The starting design is a 63-residue minibinder of three helices, modelled against a bacterial GAF domain-containing protein.

Target sequence: MMSQPLDETTQELFFDVGRLKALHDLSLLDNNAETVYDRFTQLIHDVLGTPVALISLVAEDFQYFKSQIGLEEPWKSQGKTPLSHSFCQHVAATNQPLIVDNALENDLVKDNLAVRDMHVIAYLGIPLTLKDGTCLGSFCALDNQTKNWDADDLAIMQELG

Starting binder sequence: MSEEERELEEILERVRRYAKKGMKPSDIIGLLFLALMVFFENEGDEEKLNEVLDALEKVRKRR

Folding the sequences together gives this model.
Amino acid sequence: MMSQPLDETTQELFFDVGRLKALHDLSLLDNNAETVYDRFTQLIHDVLGTPVALISLVAEDFQYFKSQIGLEEPWKSQGKTPLSHSFCQHVAATNQPLIVDNALENDLVKDNLAVRDMHVIAYLGIPLTLKDGTCLGSFCALDNQTKNWDADDLAIMQELG
Amino acid sequence: MSEEERELEEILERVRRYAKKGMKPSDIIGLLFLALMVFFENEGDEEKLNEVLDALEKVRKRR
């Protein structure tokens, strides 16, 4: 991305000091694991039938898994990755849903290391946006196979408004 | 009643009403996301949130 910001664009929103401060002040990155968040990821997994579901909080240079189900090692134990391995960074930066049927055919994410190293092929992510418009991360489902996200799955985006 | 608790109560009422009519997967996910948004911003009352999650889990199993 050019040095000209993603001010009303992706990059400037992504590095917004206010957003990063909100992550820190809410202690979301430092919280102990909360079992209630695991009920959310379990339900996504069960309802959508995807092997992986995440509540991912996106900080300046890493994503932190507030909750996960289905991740393999070493990602499960690490509890976070660099942004090089994050589709969720795009959700946080744009404050828009990201819908990927096949990462290998999507110019935004085909070179993301999560494809190579975590076998992420299909992705559906919804921004975790506070009432003041601050996006902290993504509530998402991942699959290592292509997915034809049907109209009912996509309608989730409309009902969230 | 706090604003968070009232919002979760409204979600719970919607779950219970729609459970009698059947819910699509997208309805379940949408209500789940609304509940997450309410709880996430406030980090509030787990007891009411758990009631909502219990109701959603029951609806999913009926399918």
């Amino acid at each position: 991305m050019m040095s000209q910001p993603l001010d009303e664009t992706t990059q400037e929103l992504f590095f917004d000091v206010g957003r990063l401060k909100a992550l820190h002040d809410l202690s979301l990155l430092d919280n102990n694991a909360e079992t209630v968040y695991d009920r959310f990821t379990q339900l996504i997994h069960d309802v959508l039938g995807t092997p992986v579901a995440l509540i991912s909080l996106v900080a300046e240079d890493f994503q932190y898994f507030k909750s996960q189900i289905g991740l393999e090692e070493p990602w499960k134990s690490q509890g976070k990755t660099p942004l090089s391995h994050s589709f969720c960074q795009h959700v946080a930066a744009t404050n828009q849903p990201l819908i990927v049927d096949n990462a290998l055919e999507n110019d935004l994410v085909k070179d993301n290391l999560a494809v190579r190293d975590m076998h992420v092929i299909a992705y559906l992510g919804i921004p975790l946006t506070l009432k003041d418009g601050t996006c902290l991360g993504s509530f998402c489902a991942l699959d290592n196979q292509t997915k034809n996200w049907d109209a009912d799955d996509l309608a989730i985006m409309q009902e969230l408004g | 009643m706090s604003e968070e608790e009232r919002e979760l109560e409204e979600i719970l009422e919607r779950v219970r009403r729609y459970a009698k009519k059947g819910m699509k997967p997208s309805d379940i996910i949408g209500l789940l996301f609304l509940a997450l948004m309410v709880f996430f911003e406030n980090e509030g009352d787990e007891e009411k949130l758990n009631e909502v999650l219990d109701a959603l889990e029951k609806v999913r199993k009926r399918r």

The binder's helix 2 lays Ile29, Leu32, Phe33 and Leu36 along a hydrophobic surface that includes target Phe40, Ile44, Leu128 and Phe139. Helix 3 runs alongside, gathering polar side chains around target Arg39, while helix 1 reaches target Lys131 through a salt bridge.

Every structure and outcome here is a computed prediction, not a laboratory measurement. Each variant is built on the best design so far, called the template, and compared with it.

## Variant 1

Problem: Binder Leu49, in helix 3, rests against target Val36 and Phe40. How would you describe the impact of Leu49Ala on binding?

Solution: Positive, the prediction says, and this becomes the template. Alanine only grazes target Val36, but binder Phe39 now reaches target Phe40 and binder Phe33 meets target Met157. The smaller side chain may let helix 2 settle closer.

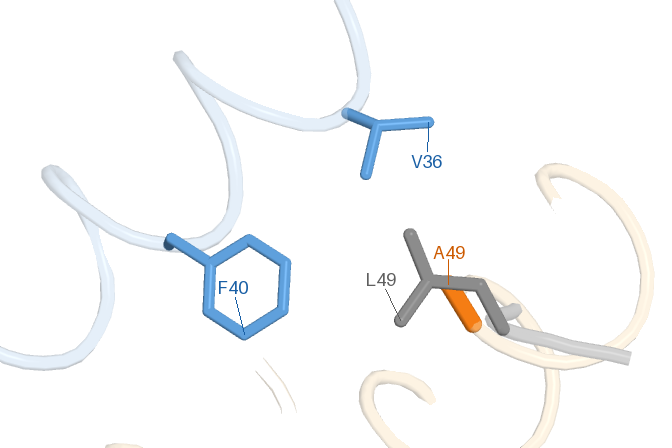
Leu49Ala, with the old side chain gray, the new one orange, and target Val36 and Phe40 blue. In every panel, a dashed line is a polar contact in that particular model; some don't hold up in repeat predictions, and the text doesn't count them.

## Variant 2

Problem: Binder Glu4, in helix 1, has no lasting target contact in this template. Does Glu4Trp favour binding or disfavour it?

Solution: It strongly disfavours predicted binding. Tryptophan finds no steady partner either, and binder Glu43 loses its hydrogen bond to target Tyr37. The local contacts do not explain so large a drop.

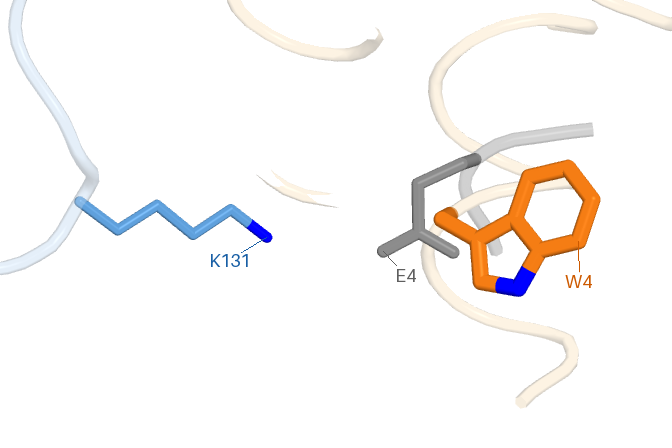
Glu4Trp, shown with target Lys131.

## Variant 3

Problem: Binder Leu53, in helix 3, lies against target Arg39 and Phe40. How does Leu53Ala change affinity for the target?

Solution: It is predicted to lower it sharply. The binder can no longer be placed reliably, perhaps because alanine is too short to cover the target's aromatic ring and arginine stem.

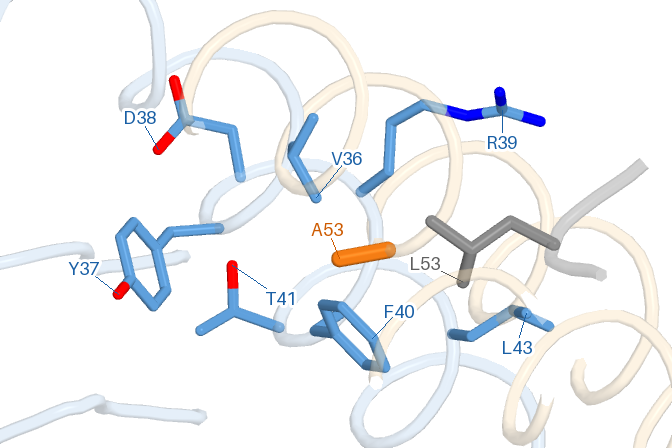
Leu53Ala, laid onto the template's pose, with target Arg39, Phe40 and Leu43.

## Variant 4

Problem: Binder Glu46, early in helix 3, touches target Asn32 and Val36 and hydrogen-bonds to the backbone of target Ala33. Should Glu46Val bind worse than the template?

Solution: No, it is predicted to bind better, and it is kept. Valine gives up the hydrogen bond but retains the packing, while binder Ser26 gains target Ile156. A nonpolar neighbour may suit target Val36 better than a charge does.

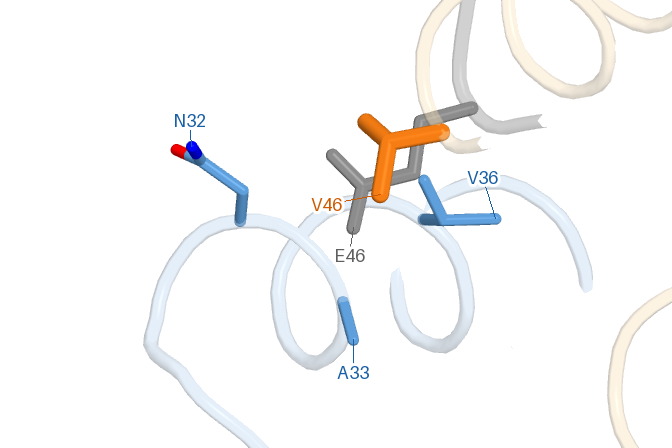
Glu46Val beside target Asn32, Ala33 and Val36.

## Variant 5

Problem: Binder Met37, in helix 2, leans on target Thr129, while binder Asp45, in a loop, has no steady partner. What impact does Met37Glu + Asp45Leu have on binding?

Solution: A positive one in the prediction, so both join the template. Glu37 just brushes target Thr129, Leu45 makes no lasting contact, and binder Phe39 regains target Phe40, lost in the previous step. The cause is unclear, and neither mutation can take sole credit.

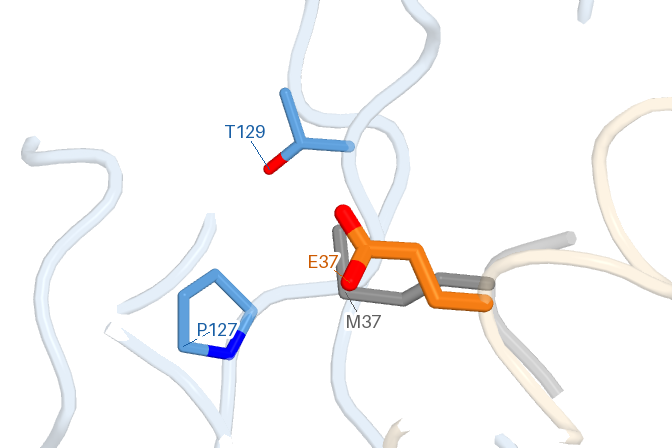
Met37Glu near target Pro127 and Thr129.

## Variant 6

Problem: Binder Leu34, in helix 2, only skims target Leu160. Does Leu34Met favour binding or disfavour it?

Solution: It heavily disfavours modelled binding, leaving no dependable pose. So light a contact does not account for this, though leucine might help support the binder's own fold.

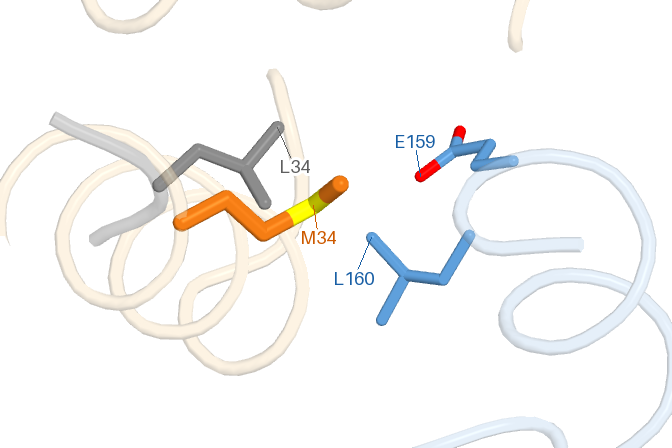
Leu34Met with target Glu159 and Leu160.

## Variant 7

Problem: Binder Phe33, in helix 2, sits among target Ile44, Ile126, Phe139 and Leu160. How does Phe33Ile change affinity?

Solution: Predicted affinity falls steeply. The binder takes a different pose, with isoleucine against target Ile126, Leu128 and Phe139. Hydrophobicity alone seems insufficient, and branching close to the backbone may fit poorly here.

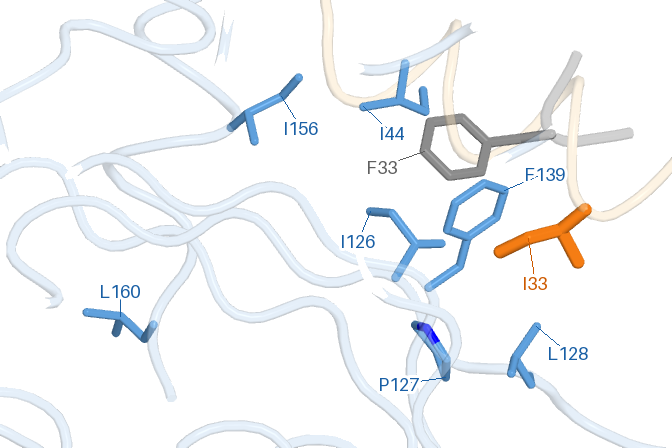
Phe33Ile among target Ile44, Ile126, Leu128, Phe139 and Leu160.

## Variant 8

Problem: Binder Glu57, in helix 3, forms a salt bridge with target Arg39 and touches target Leu43. Should Glu57Trp bind worse than the template?

Solution: Yes, it is expected to bind far worse, and its placement becomes uncertain. A likely reason is that a bulky, neutral ring cannot replace the charge pairing with arginine.

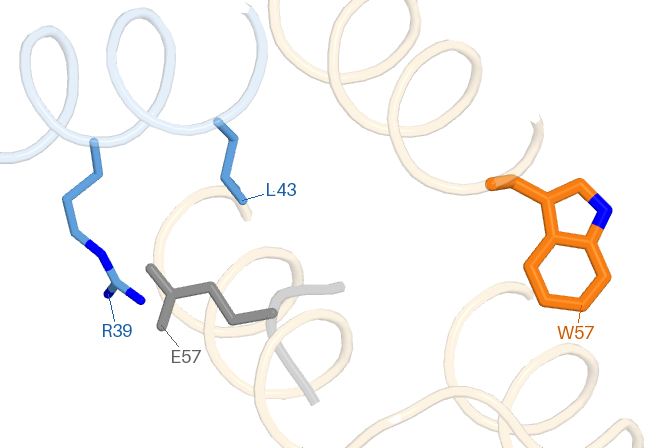
Glu57Trp, laid onto the template's pose, with target Arg39 and Leu43.

## Variant 9

Problem: Binder Leu36, in helix 2, nestles among target Tyr37, Phe40, Ile55, Leu128 and Phe139. How would you describe the impact of Leu36Pro?

Solution: Strongly negative for predicted binding, with no convincing arrangement of the complex. Proline lacks the backbone hydrogen-bond donor a helix relies on, so it probably distorts helix 2 as well as removing central packing.

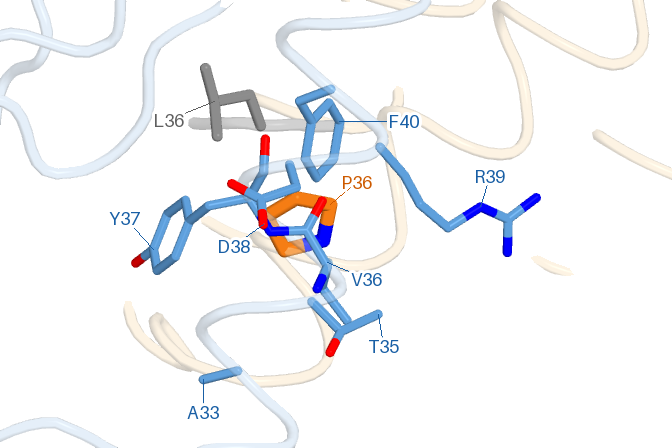
Leu36Pro, laid onto the template's pose, with target Val36, Tyr37 and Phe40.

## Variant 10

Problem: In helix 2, binder Leu32 contacts target Phe40, Leu43 and Ile44. Binder Glu41 touches target Leu130 and Lys131, hydrogen-bonding to the latter's backbone. Does Leu32Lys + Glu41Gln favour binding or disfavour it?

Solution: The pair greatly disfavours computed binding. Gln41 keeps its partners and adds a hydrogen bond to the backbone of target Thr129. Lys32, however, retains only target Leu43, and binder Ile29 and Leu36 lose some packing. A charge on the hydrophobic surface is the likelier cause, though the mutations are not separated.

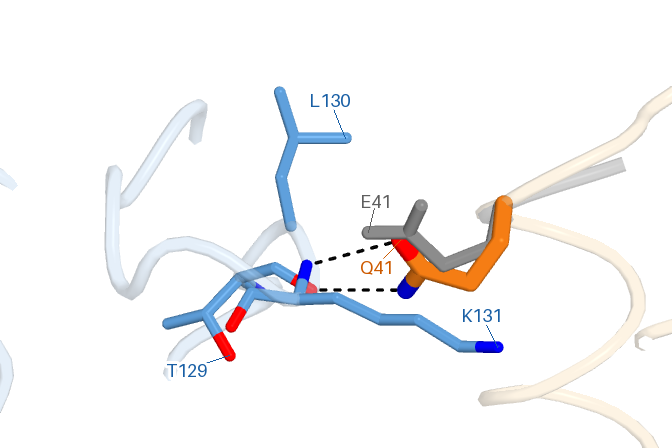
Glu41Gln beside target Thr129, Leu130 and Lys131.

## Variant 11

Problem: Binder Leu32 lies against target Phe40, Leu43 and Ile44, and binder Asn50, in helix 3, hydrogen-bonds to target Arg39. How does Leu32Phe + Asn50Asp change affinity?

Solution: It lowers predicted affinity a great deal. The pose shifts, Phe32 misses target Phe40, and Asp50 makes no steady contact despite a charge that could pair with arginine. Either mutation may be responsible.

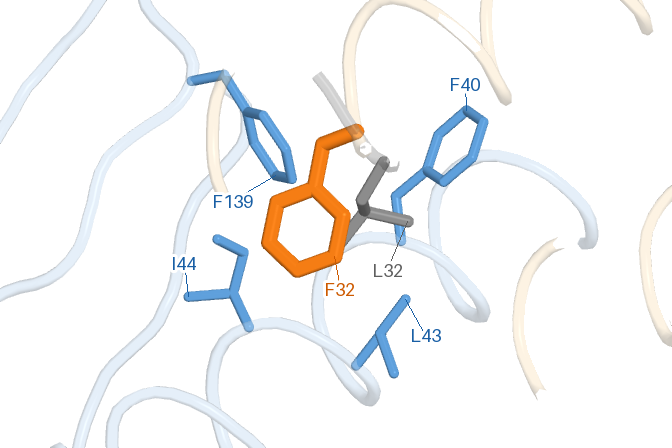
Leu32Phe with target Phe40, Leu43, Ile44 and Phe139.

## Variant 12

Problem: Binder Asp54, in helix 3, forms a salt bridge with target Arg39. Should Asp54Trp bind worse than the template?

Solution: Yes, far worse by prediction, with no trustworthy pose. As at binder position 57, exchanging an acid for a large ring probably disrupts the polar cluster around the arginine.

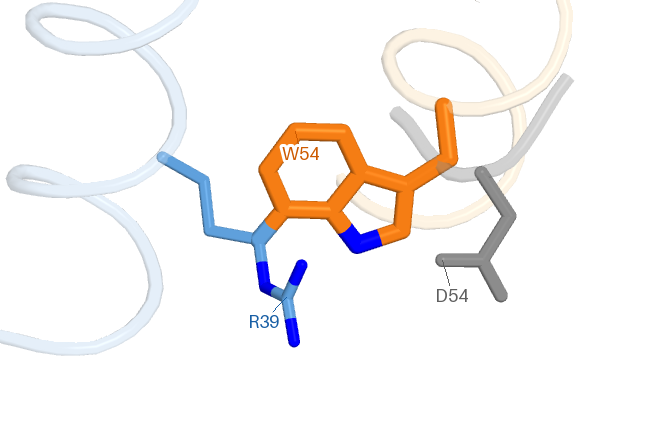
Asp54Trp with target Arg39.

## Variant 13

Problem: Binder Leu32, Phe33 and Leu36 together cover the hydrophobic surface around target Phe40, Ile44 and Phe139. What impact does Leu32Phe + Phe33Leu + Leu36Trp have on binding?

Solution: A very negative one, as modelled, and the binder finds no clear position. Larger rings at positions 32 and 36 may overcrowd the interface, but the individual effects cannot be told apart.

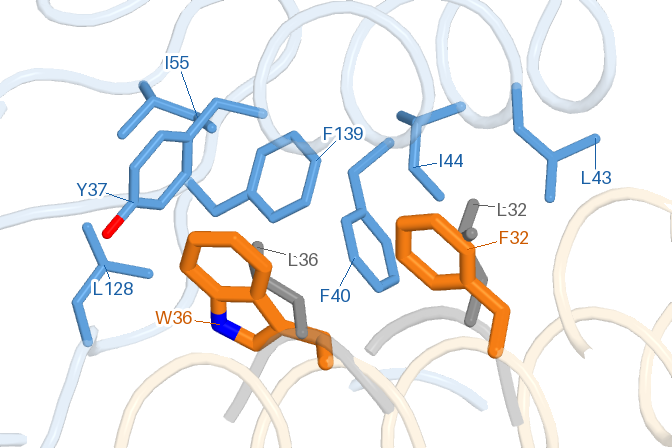
Leu36Trp and Leu32Phe among target Tyr37, Phe40, Ile44, Leu128 and Phe139.

## Variant 14

Problem: Binder Arg14, in helix 1, has no steady target contact. Binder Leu36 fills the site bordered by target Tyr37, Ile55 and Phe139, and binder Glu41 holds target Leu130 and Lys131. Does Arg14Ser + Leu36Ile + Glu41Tyr favour binding or disfavour it?

Solution: It is predicted to disfavour binding strongly. In a shifted pose, Ile36 misses target Tyr37 and Ile55, Tyr41 lacks the backbone hydrogen bond, and Ser14 stays unengaged. Salt bridges from binder Glu4 and Glu57 also disappear. Poorer shape matching and lost polar contacts may both contribute.

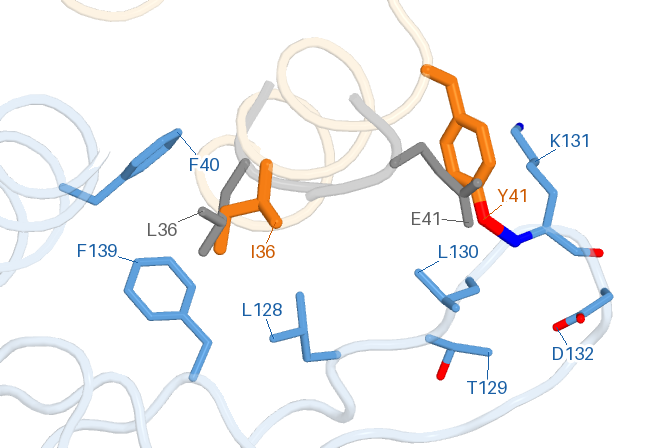
Leu36Ile and Glu41Tyr with target Phe40, Leu128, Leu130, Lys131 and Phe139.

## Variant 15

Problem: Binder Leu53 still rests on target Arg39 and Phe40, in a template that has since gained Glu46Val + Met37Glu + Asp45Leu. How does Leu53Ala change affinity now?

Solution: Predicted affinity again drops sharply, and no reliable pose emerges. The intervening mutations apparently cannot make up for this leucine's packing.

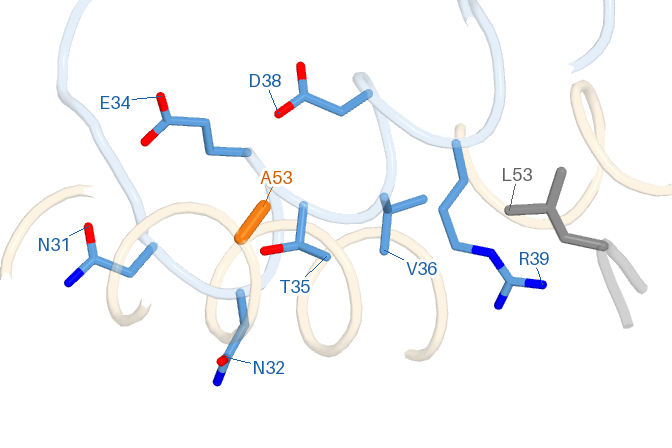
Leu53Ala, laid onto the template's pose, with target Val36, Asp38 and Arg39.

## Variant 16

Problem: Binder Phe39, in helix 2, touches target Ala33, Val36, Tyr37 and Phe40. Should Phe39Leu bind worse than the template?

Solution: No, predicted binding is about the same, and the template keeps phenylalanine. Leucine reaches all those partners except target Ala33, suggesting that this site needs no aromatic ring.

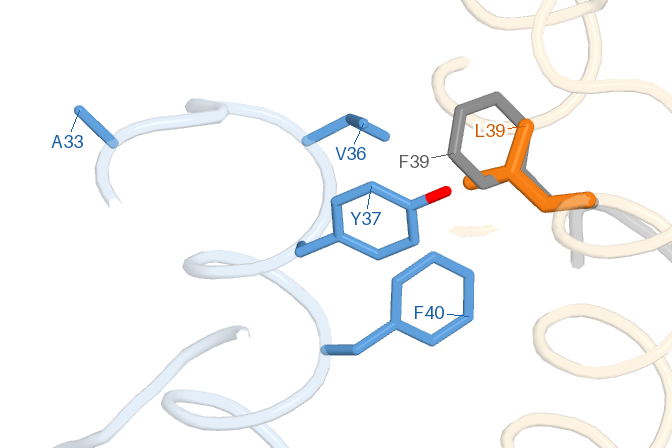
Phe39Leu beside target Ala33, Val36, Tyr37 and Phe40.

## Variant 17

Problem: In helix 2, binder Ile29 contacts target Ile44, Val47, Leu48 and Ile156, while binder Phe40 meets a cluster of target leucines, including Leu128. Binder Arg60, in helix 3, touches target Asp46 and Val47, hydrogen-bonding to the former's backbone. How would you describe the impact of Ile29Val + Phe40Leu + Arg60Met?

Solution: Positive for predicted binding, and all are carried forward. Val29 gives up only target Ile156, Leu40 lies against target Tyr37 and Leu128, and Met60 spans target Leu43, Asp46 and Val47. Binder Ile28 also reaches target Val47, while binder Phe33 trades target Phe139 for Pro127. Trimmer side chains and a nonpolar residue at 60 may seat the helices better, though no single mutation is isolated.

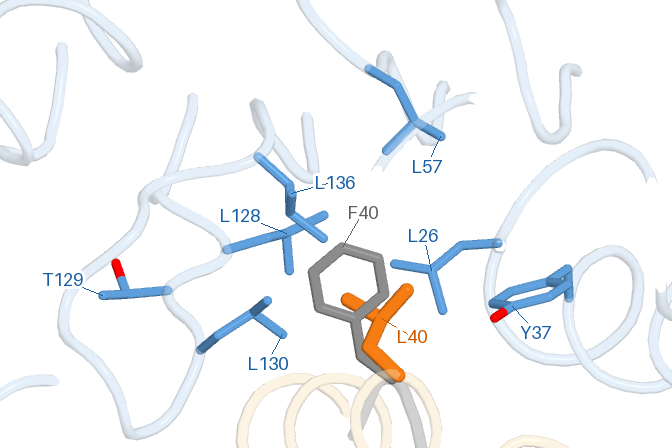
Phe40Leu among target Leu26, Tyr37, Leu57, Leu128, Leu130 and Leu136.

## Variant 18

Problem: Binder Leu32 remains against target Phe40, Leu43 and Ile44. Does Leu32Phe alone favour binding or disfavour it?

Solution: It severely disfavours modelled binding. Phenylalanine keeps only target Leu43, and binder Ile28 and Val29 lose packing nearby. The larger residue touches less, suggesting that a rigid ring cannot fit where leucine does.

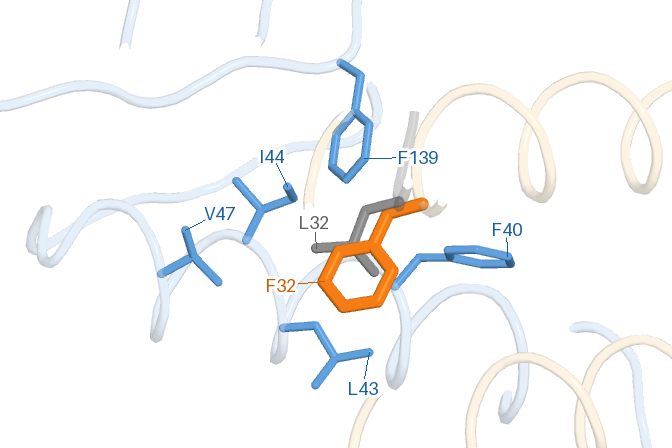
Leu32Phe with target Phe40, Leu43, Ile44, Val47 and Phe139.

## Variant 19

Problem: Binder Phe33 now lies along the target strand at Ile126, Pro127 and Leu128. How does Phe33Asn change affinity?

Solution: It is predicted to raise it, and the mutation is kept. Asparagine touches target Ile126 and Phe139 and hydrogen-bonds to the backbone of target Pro127. Binder Ser26 gains a hydrogen bond to target Asp153, and binder Leu32 reaches target Phe139. The small amide probably satisfies a backbone group that neither phenylalanine nor isoleucine can pair with.

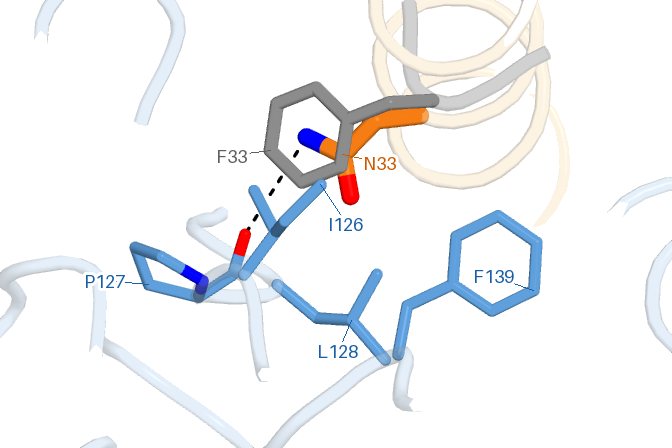
Phe33Asn beside target Ile126, Pro127, Leu128 and Phe139.

## The resulting design

The best design overall is variant 19, which is predicted to bind far better than the start and has a confidently modelled interface. It carries Ile29Val + Phe33Asn + Met37Glu + Phe40Leu + Asp45Leu + Glu46Val + Leu49Ala + Arg60Met.

Final binder sequence: MSEEERELEEILERVRRYAKKGMKPSDIVGLLNLALEVFLENEGLVEKANEVLDALEKVMKRR

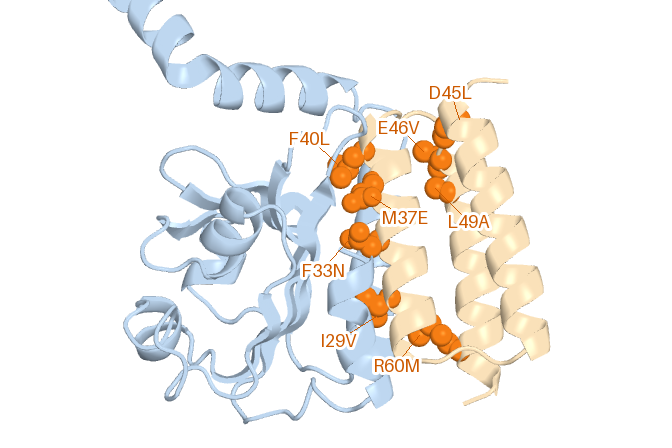
The final complex, with the target pale blue, the binder pale orange and the side chains that differ from the start as orange spheres.

## What this target wants

The predictions favour leucines at binder positions 32, 36 and 53, closely fitted around target Phe40. Beside this core, they favour binder Asn50, Asp54 and Glu57 as partners for target Arg39. Along the target's strand and adjoining loop, the preferred design offers hydrogen bonds to the backbone from binder Asn33, Glu37 and Glu41, although only Asn33 is tested alone.

Around the edge, modest nonpolar side chains do well: valine at binder position 46, alanine at 49, and Val29, Leu40 and Met60 as a group. Binder position 39 accepts phenylalanine or leucine.

The predictions argue against phenylalanine at binder position 32, isoleucine at 33, proline at 36, alanine at 53, and tryptophan in place of the acids facing target Arg39. Lysine at 32 and isoleucine or tryptophan at 36 are suspect too, but appear only in combinations. Glu4Trp and Leu34Met are also disfavoured, a reminder that a binder position with little target contact is not necessarily free to change.